Q: The target is dephospho-CoA kinase from a Chlamydiia bacterium.

Target sequence: MKKIAVTGAFGSGKSTLCQVLKELGADVVDADSIGHKLLEGQDREAVIKLLGPEIVTGDRIDRRKVAEIVFNNPKKLKALEQILHPHIIENIKQASVHSNLFVAEIPLLFETGWDQWFDLTVCVTRNLSKAHPEYAKRMANQFPQTIKAEKSDIVIENNGSLKQLKTKAKQLYKEISRHV

Starting minibinder sequence: LEELKEEFIKLLKKLIKDPSSENWEDAQDAFEYWKMMVYESKEDGSLSPEMLEAFEEYERAHNAIMMVLSKEDD

Predicted structure:
Amino acid sequence: MKKIAVTGAFGSGKSTLCQVLKELGADVVDADSIGHKLLEGQDREAVIKLLGPEIVTGDRIDRRKVAEIVFNNPKKLKALEQILHPHIIENIKQASVHSNLFVAEIPLLFETGWDQWFDLTVCVTRNLSKAHPEYAKRMANQFPQTIKAEKSDIVIENNGSLKQLKTKAKQLYKEISRHV
Amino acid sequence: LEELKEEFIKLLKKLIKDPSSENWEDAQDAFEYWKMMVYESKEDGSLSPEMLEAFEEYERAHNAIMMVLSKEDD
């Protein structure tokens, strides 16, 4: 079994890359989807108790209300992480059982320290086209692209077409699956 | 550093109100820029304890909010 983690900033194309790997035969999971399922399932009652019943709209947890509360309350933020993070990584590990080629999409791979469980880390990057003006000025003066790219084993640049990204994903698949 | 923190906080609040792709990119870019400058200040010894504490607190908030508001399961 080979365990692959795919990370990158929002909008980098990591989901597209992972979808191609899935279509080619990898077992793929998404850490954020697991987190959302935990909010509505295993961890729902604990999260409502922590954050209050006002986070429920209709019969579902309103994730914007969750974000507003934890933004303004560091203690509740830490408690929410302590509820969710152990269960997310446990579910990722359980999903990998019986897999020959396992891929997990984890936006916060290095921030959580979960990178240590994987055999190979992949970062998908995209050029900052409309970055904050002060950030763009600094980038023109030798600023590194991303910290995630520096920590990853493989970097895939998504600066071209969707077809080009899909081609890079197919090449990655050939590389990670050539074990016999 | 205080100006970068305030810019990130502003953009993160905007994202919470409206989780569009543009607001996600803006908040993500502001966070990465602030993080880089915090690390540079830590390496050169100019980072105040107050700024380090604020950065660590908002790094947690950033990480949690990005996960919570993610649209990847759609």

A: All structures and binding outcomes here are computed predictions, with no experimental measurements behind them.

Q: What is the expected effect of changing the binder's S to A at position 21 and D to L at position 29?

A: Predicted binding hardly changes, so the starting design remains the baseline. Both positions lie in helix 2. Residue 21 only grazes target F10 either way. L29 keeps the aspartate's contacts with target L128 and Y135 and adds H132, without evident benefit.

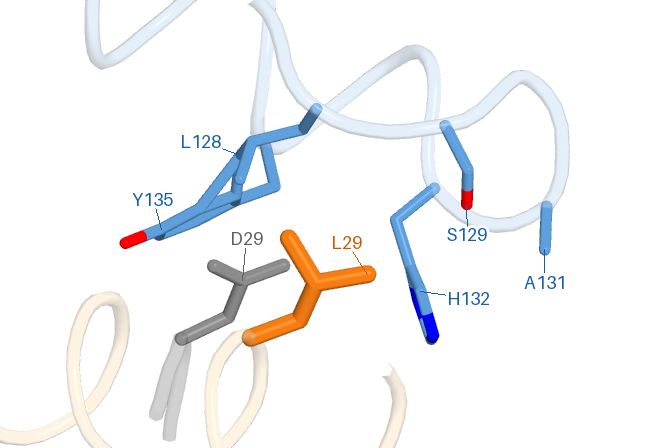
D to L at position 29 near target L128, H132 and Y135, with the old side chain gray, the new one orange and target residues blue. Dashes in these pictures mark polar contacts in a single prediction; the discussion ignores those that don't recur across predictions.

Q: Should I expect S to V at position 70 to boost binding?

A: No, expect a decline, and the baseline stays. In the binder's tail loop, S70 hydrogen-bonds to target D32 and, through the backbone, to R63. Valine lacks the hydroxyl, but the variant cannot be placed reliably on the target, so the cause is uncertain.

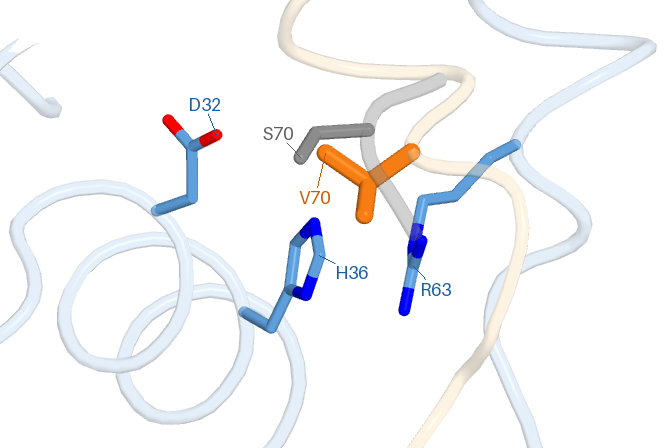
S to V at position 70, with target D32, H36 and R63.

Q: Does V to L at position 68 reduce the binder's hold?

A: No, the predicted hold becomes much firmer, and this is the new baseline. On helix 3, V68 rests against target R63 and V66, with backbone hydrogen bonds to H36 and R63. Leucine keeps the R63 bond, loses the H36 one and nestles against V66 and A67. Its longer branched side chain probably fits this nonpolar patch better, though helix 2 contacts also shift.

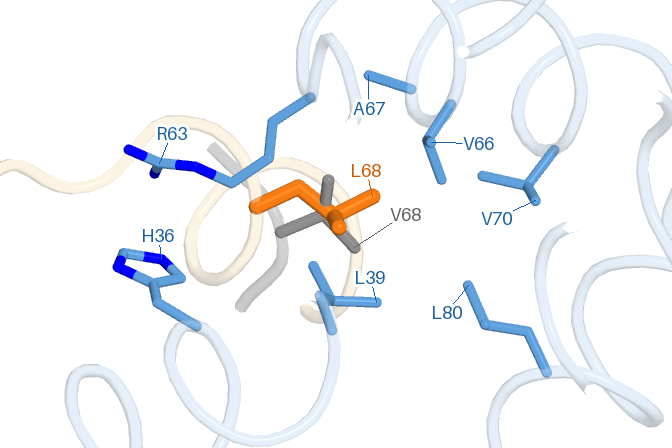
V to L at position 68, with target H36, R63, V66 and A67.

Q: What is expected from K to D at position 13, P to K at position 19 and E to Y at position 40?

A: Little effect on binding is predicted, and none is kept. Residue 13, in helix 1, still touches target F71, while loop residue 19 loses target R64. On helix 2, Y40 trades a salt bridge to target R138 and a hydrogen bond to Q142 for packing against F143. Gains and losses may cancel.

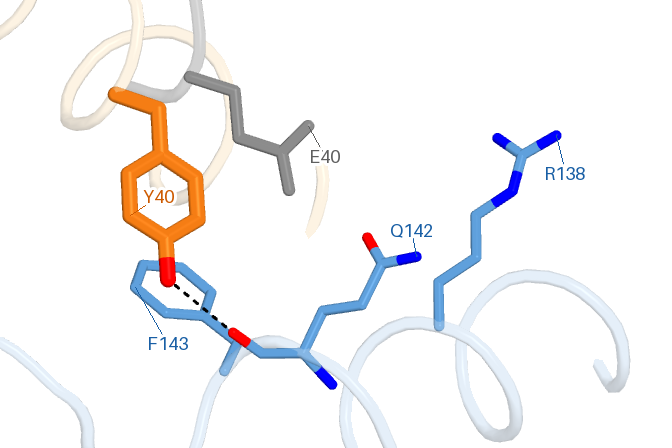
E to Y at position 40, with target R138, Q142 and F143.

Q: Should I expect a boost from L to A at position 12 and S to R at position 70?

A: Yes, a boost is predicted, and both enter the baseline. The smaller A12 in helix 1 still touches target F71, as binder F8 and A61 now do too. R70 keeps serine's backbone bond to target R63, hydrogen-bonds to S15 and forms salt bridges with D30, D32 and E105. Arginine suits that acidic cluster despite target K14 nearby, but either substitution could supply the gain.

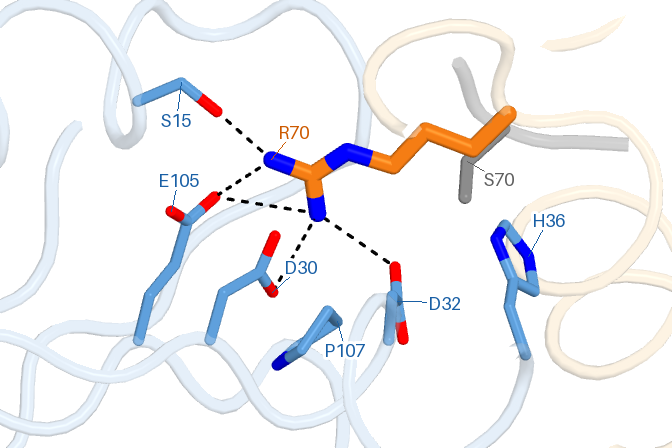
S to R at position 70, with target S15, D30, D32 and E105.

Q: Do Y to K at position 39 and E to D at position 72 weaken the hold?

A: No, the modelled hold is about the same, so the baseline stands. On helix 2, K39 forms a salt bridge with target E150, where tyrosine has no stable partner. In the tail, E72 merely brushes target S33, whereas D72 bonds to H36 and R63. Binder E25 loses its salt bridge to target K130, perhaps offsetting these additions.

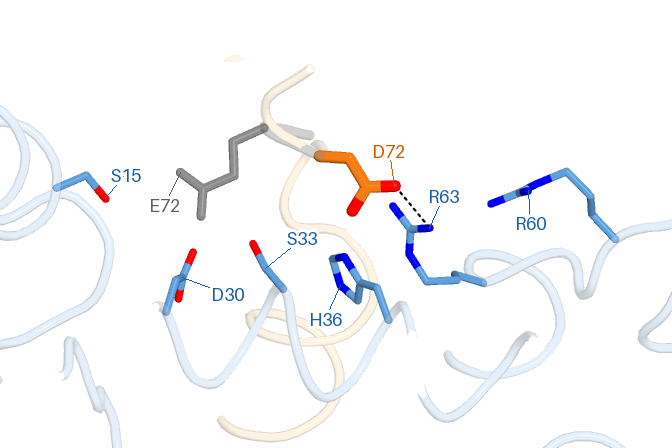
E to D at position 72, with target S33, H36 and R63.

Q: What is the expected effect of R to V at position 70 with E to D at position 72?

A: Essentially none is predicted, and neither is kept. V70 retains contact with target D32 and R63 but gives up arginine's salt bridges and its bond to S15. D72 again engages target H36 and R63, possibly compensating. So arginine is not indispensable, and valine's earlier setback appears to depend on the surrounding sequence.

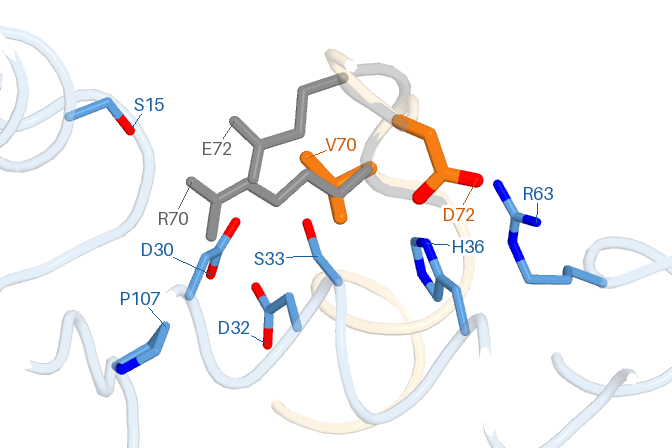
R to V at position 70 and E to D at position 72, with target D30, D32, H36 and R63.

Q: Should I expect a boost from S to R at position 21, E to Q at position 22 and E to L at position 25?

A: Yes, the prediction improves, and this variant becomes the baseline. All sit early in helix 2. Residue 21 has no stable partner before or after, Q22 newly grazes target K130, and L25 exchanges a salt bridge with K130 for a faint touch on G11. These contacts don't explain the gain, and no single substitution can claim it.

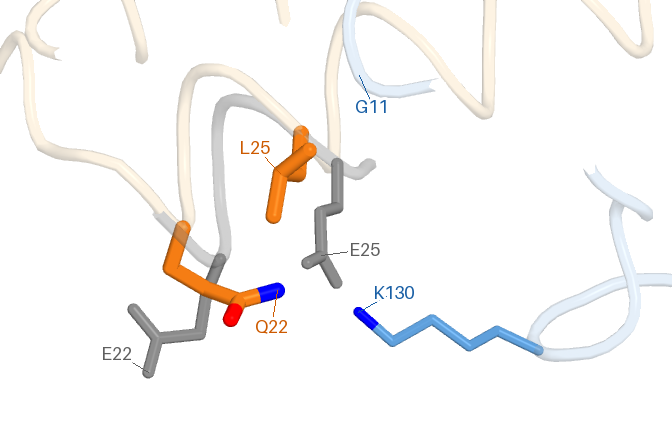
E to L at position 25 and E to Q at position 22, with target G11 and K130.

Q: Do A to R at position 61, I to V at position 65 and L to V at position 68 reduce the hold?

A: Yes, the predicted hold falls sharply, and the baseline stays. Along helix 3, R61 keeps target F71, adding a bond to its backbone and contact with L77. V65 still meets target A67 and F71, while V68 keeps leucine's partners and regains H36. Smaller side chains may fill the surface less well, consistent with leucine's earlier advantage at 68, but the arginine could also contribute.

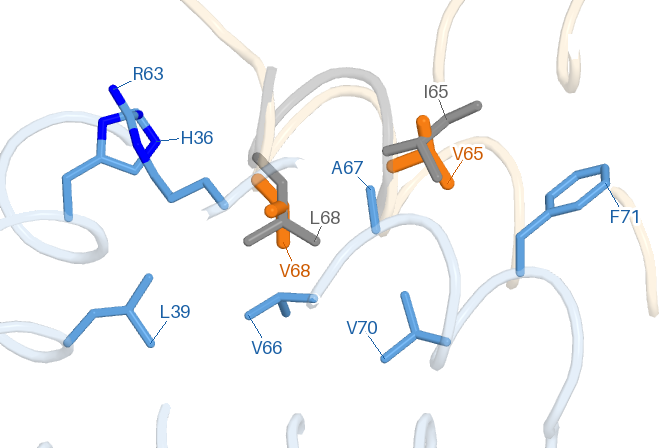
L to V at position 68 and I to V at position 65, with target V66, A67 and F71.

Q: What is expected from W to L at position 24 and Q to E at position 28?

A: Binding is expected to stay about level, so neither is adopted. On helix 2, L24 keeps target F10 but loses G11. E28 retains glutamine's contact with F10, adds A9 and hydrogen-bonds to the F10 backbone, which may balance the loss of the large ring.

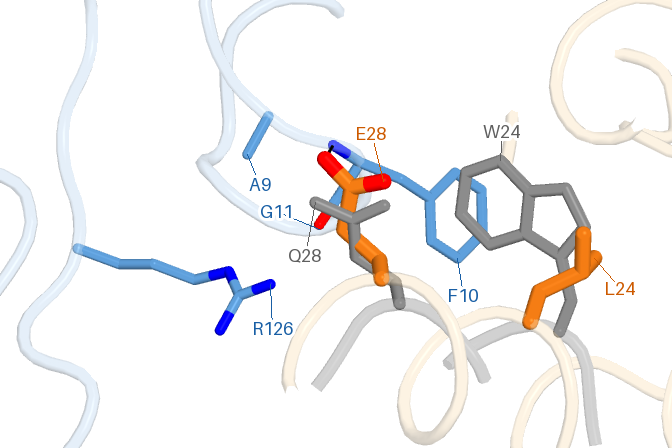
Q to E at position 28 and W to L at position 24, with target A9, F10 and G11.

Q: Should I expect Q to E at position 28 alone to boost binding?

A: No, expect a decline, leaving the baseline as it is. E28 again touches target A9 and F10, but without the backbone hydrogen bond. Binder M66 also loses target F10, and binder E32 loses target L128. With W24 present, the charged group may lack a suitable partner beside these nonpolar residues.

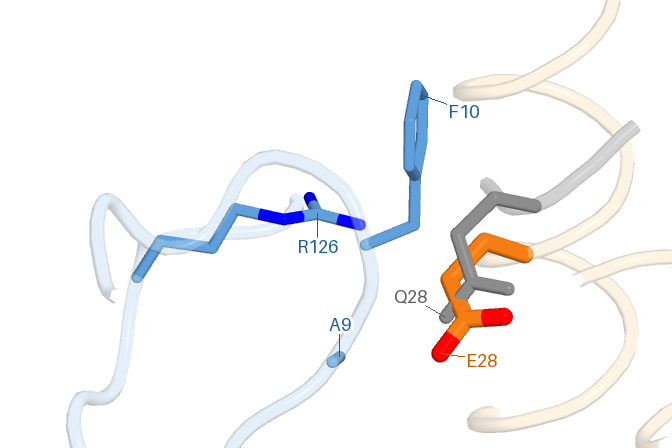
Q to E at position 28, with target A9, F10 and R126.

Q: Do I to D at position 16, M to L at position 36 and L to W at position 68 loosen the hold?

A: Yes, greatly in the prediction, and none is kept. The variant has no trustworthy placement. In the baseline, I16 on helix 1 covers target A67, E68 and F71, M36 on helix 2 meets Y135 and M139, and L68 meets V66 and A67. Burying aspartate or crowding in tryptophan could each be costly, but their effects cannot be separated.

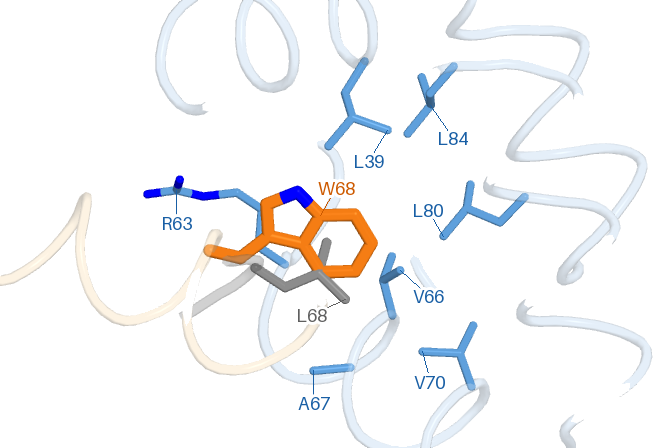
L to W at position 68, with target R63, V66 and A67.

Q: What is the expected effect of Q to Y at position 22 and M to V at position 66?

A: They are expected to diminish binding, so the baseline stands. Residue 22 goes from grazing target K130 to resting on H132. On helix 3, V66 loses methionine's contact with target F10 and only skims D32 and L108. Valine may be too short, although the binder also shifts position, which blurs the cause.

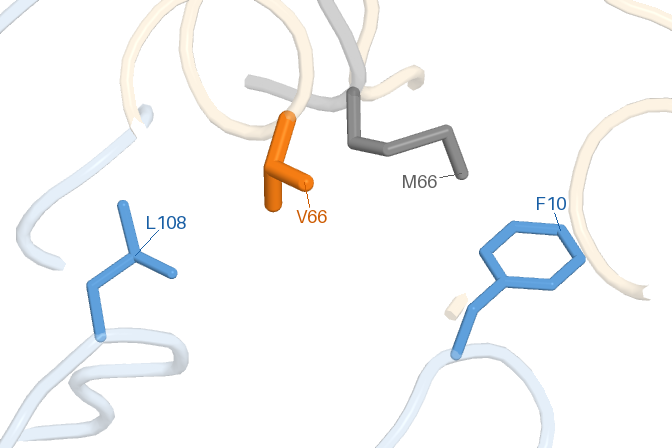
M to V at position 66, with target F10 and L108.

Q: On this baseline, should I expect a boost from Y to K at position 39 and E to D at position 72?

A: No, expect a decline, and both are dropped. K39 again pairs with target E150, but now at the cost of tyrosine's packing against I147. E72 hydrogen-bonds to target S15 here, whereas D72 finds no stable partner. The pair was neutral earlier, perhaps because the replaced residues were doing less.

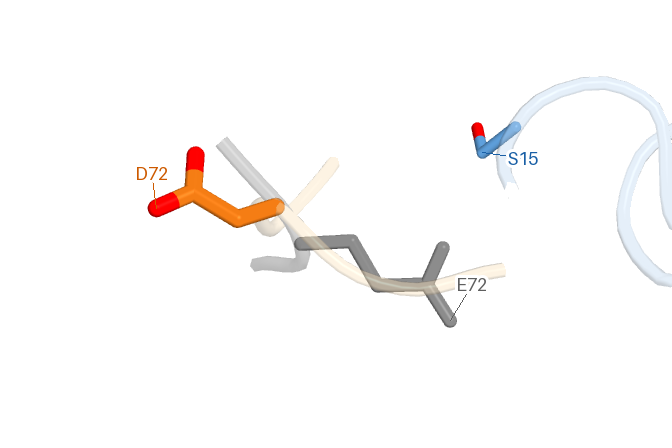
E to D at position 72, with target S15.

Q: Do N to H at position 63, I to A at position 65 and L to R at position 68 reduce the hold?

A: Yes, a large loss is predicted, with no dependable placement, so the baseline stays. These helix 3 substitutions alter N63's contact with target L108, shrink the side chain against A67 and F71, and put a charge where leucine meets V66 and A67. Disrupted nonpolar packing is a plausible cause, though no substitution is isolated.

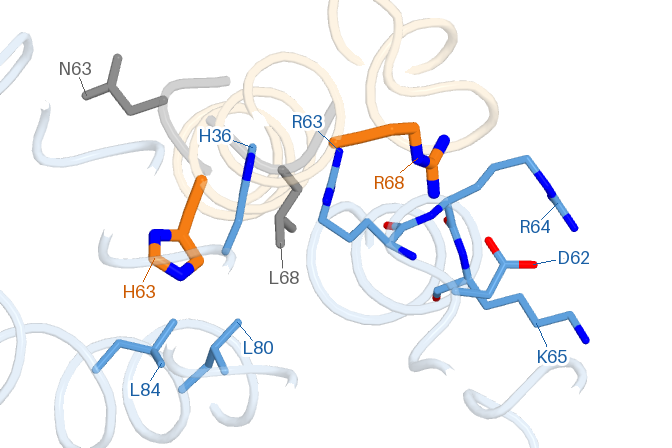
L to R at position 68 and N to H at position 63, laid onto the earlier design's pose, with target H36, R63 and R64.

Q: What is expected from E to L at position 57?

A: It is expected to diminish binding and is not kept. Either residue on helix 3 rests against target P74, so leucine gains no partner. Binder M66 loses target F10, but the local contacts don't explain the decline.

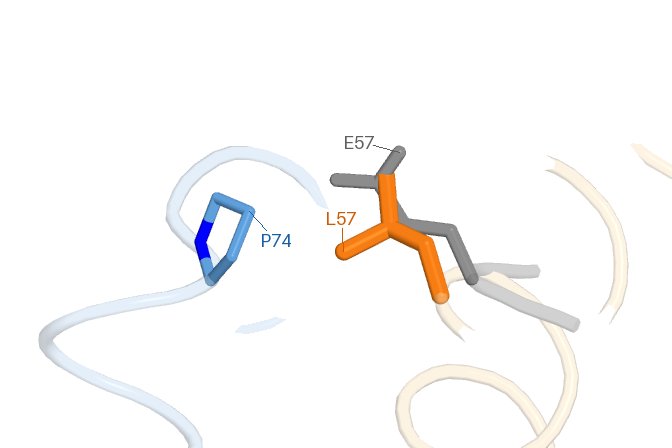
E to L at position 57, with target P74.

Q: Which design comes out best?

A: The current baseline, carrying A12, R21, Q22, L25, L68 and R70. It is predicted to bind far better than the start, with a confidently modelled interface.

Its sequence: LEELKEEFIKLAKKLIKDPSRQNWLDAQDAFEYWKMMVYESKEDGSLSPEMLEAFEEYERAHNAIMMLLRKEDD

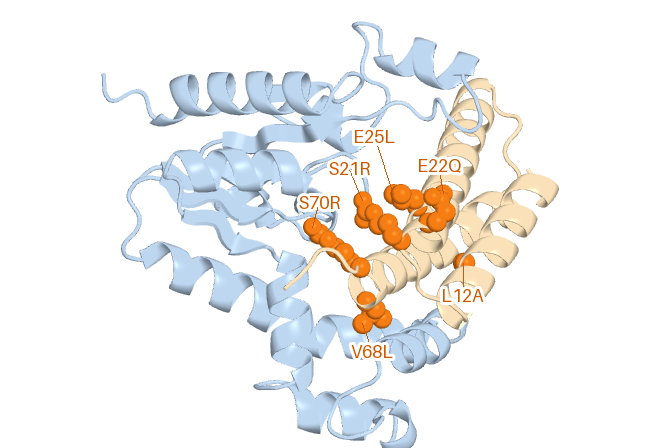
The final complex, with the target pale blue, the binder pale orange and side chains that differ from the start as orange spheres.

Q: What does this target want from a binder?

A: The predictions favor nonpolar packing over target V66, A67 and F71. Leucine at binder position 68 has the clearest support, alongside I16 and I65, with alanine sufficient at 12. Binder M66 and a neutral Q28 suit target F10, while Y39 covers target I147. In the tail, R70 complements target D30, D32 and E105, though it is replaceable in some settings, and E72 reaches target S15. R21, Q22 and L25 are favored as a group, for unclear reasons.

The predictions argue against valine at 68, glutamate at 28 beside W24, and leucine at 57. Evidence from combined substitutions also discourages charge at 16, charge or great bulk at 68, and shorter side chains at 65 or 66. Extra salt bridges alone do not reliably improve predicted binding.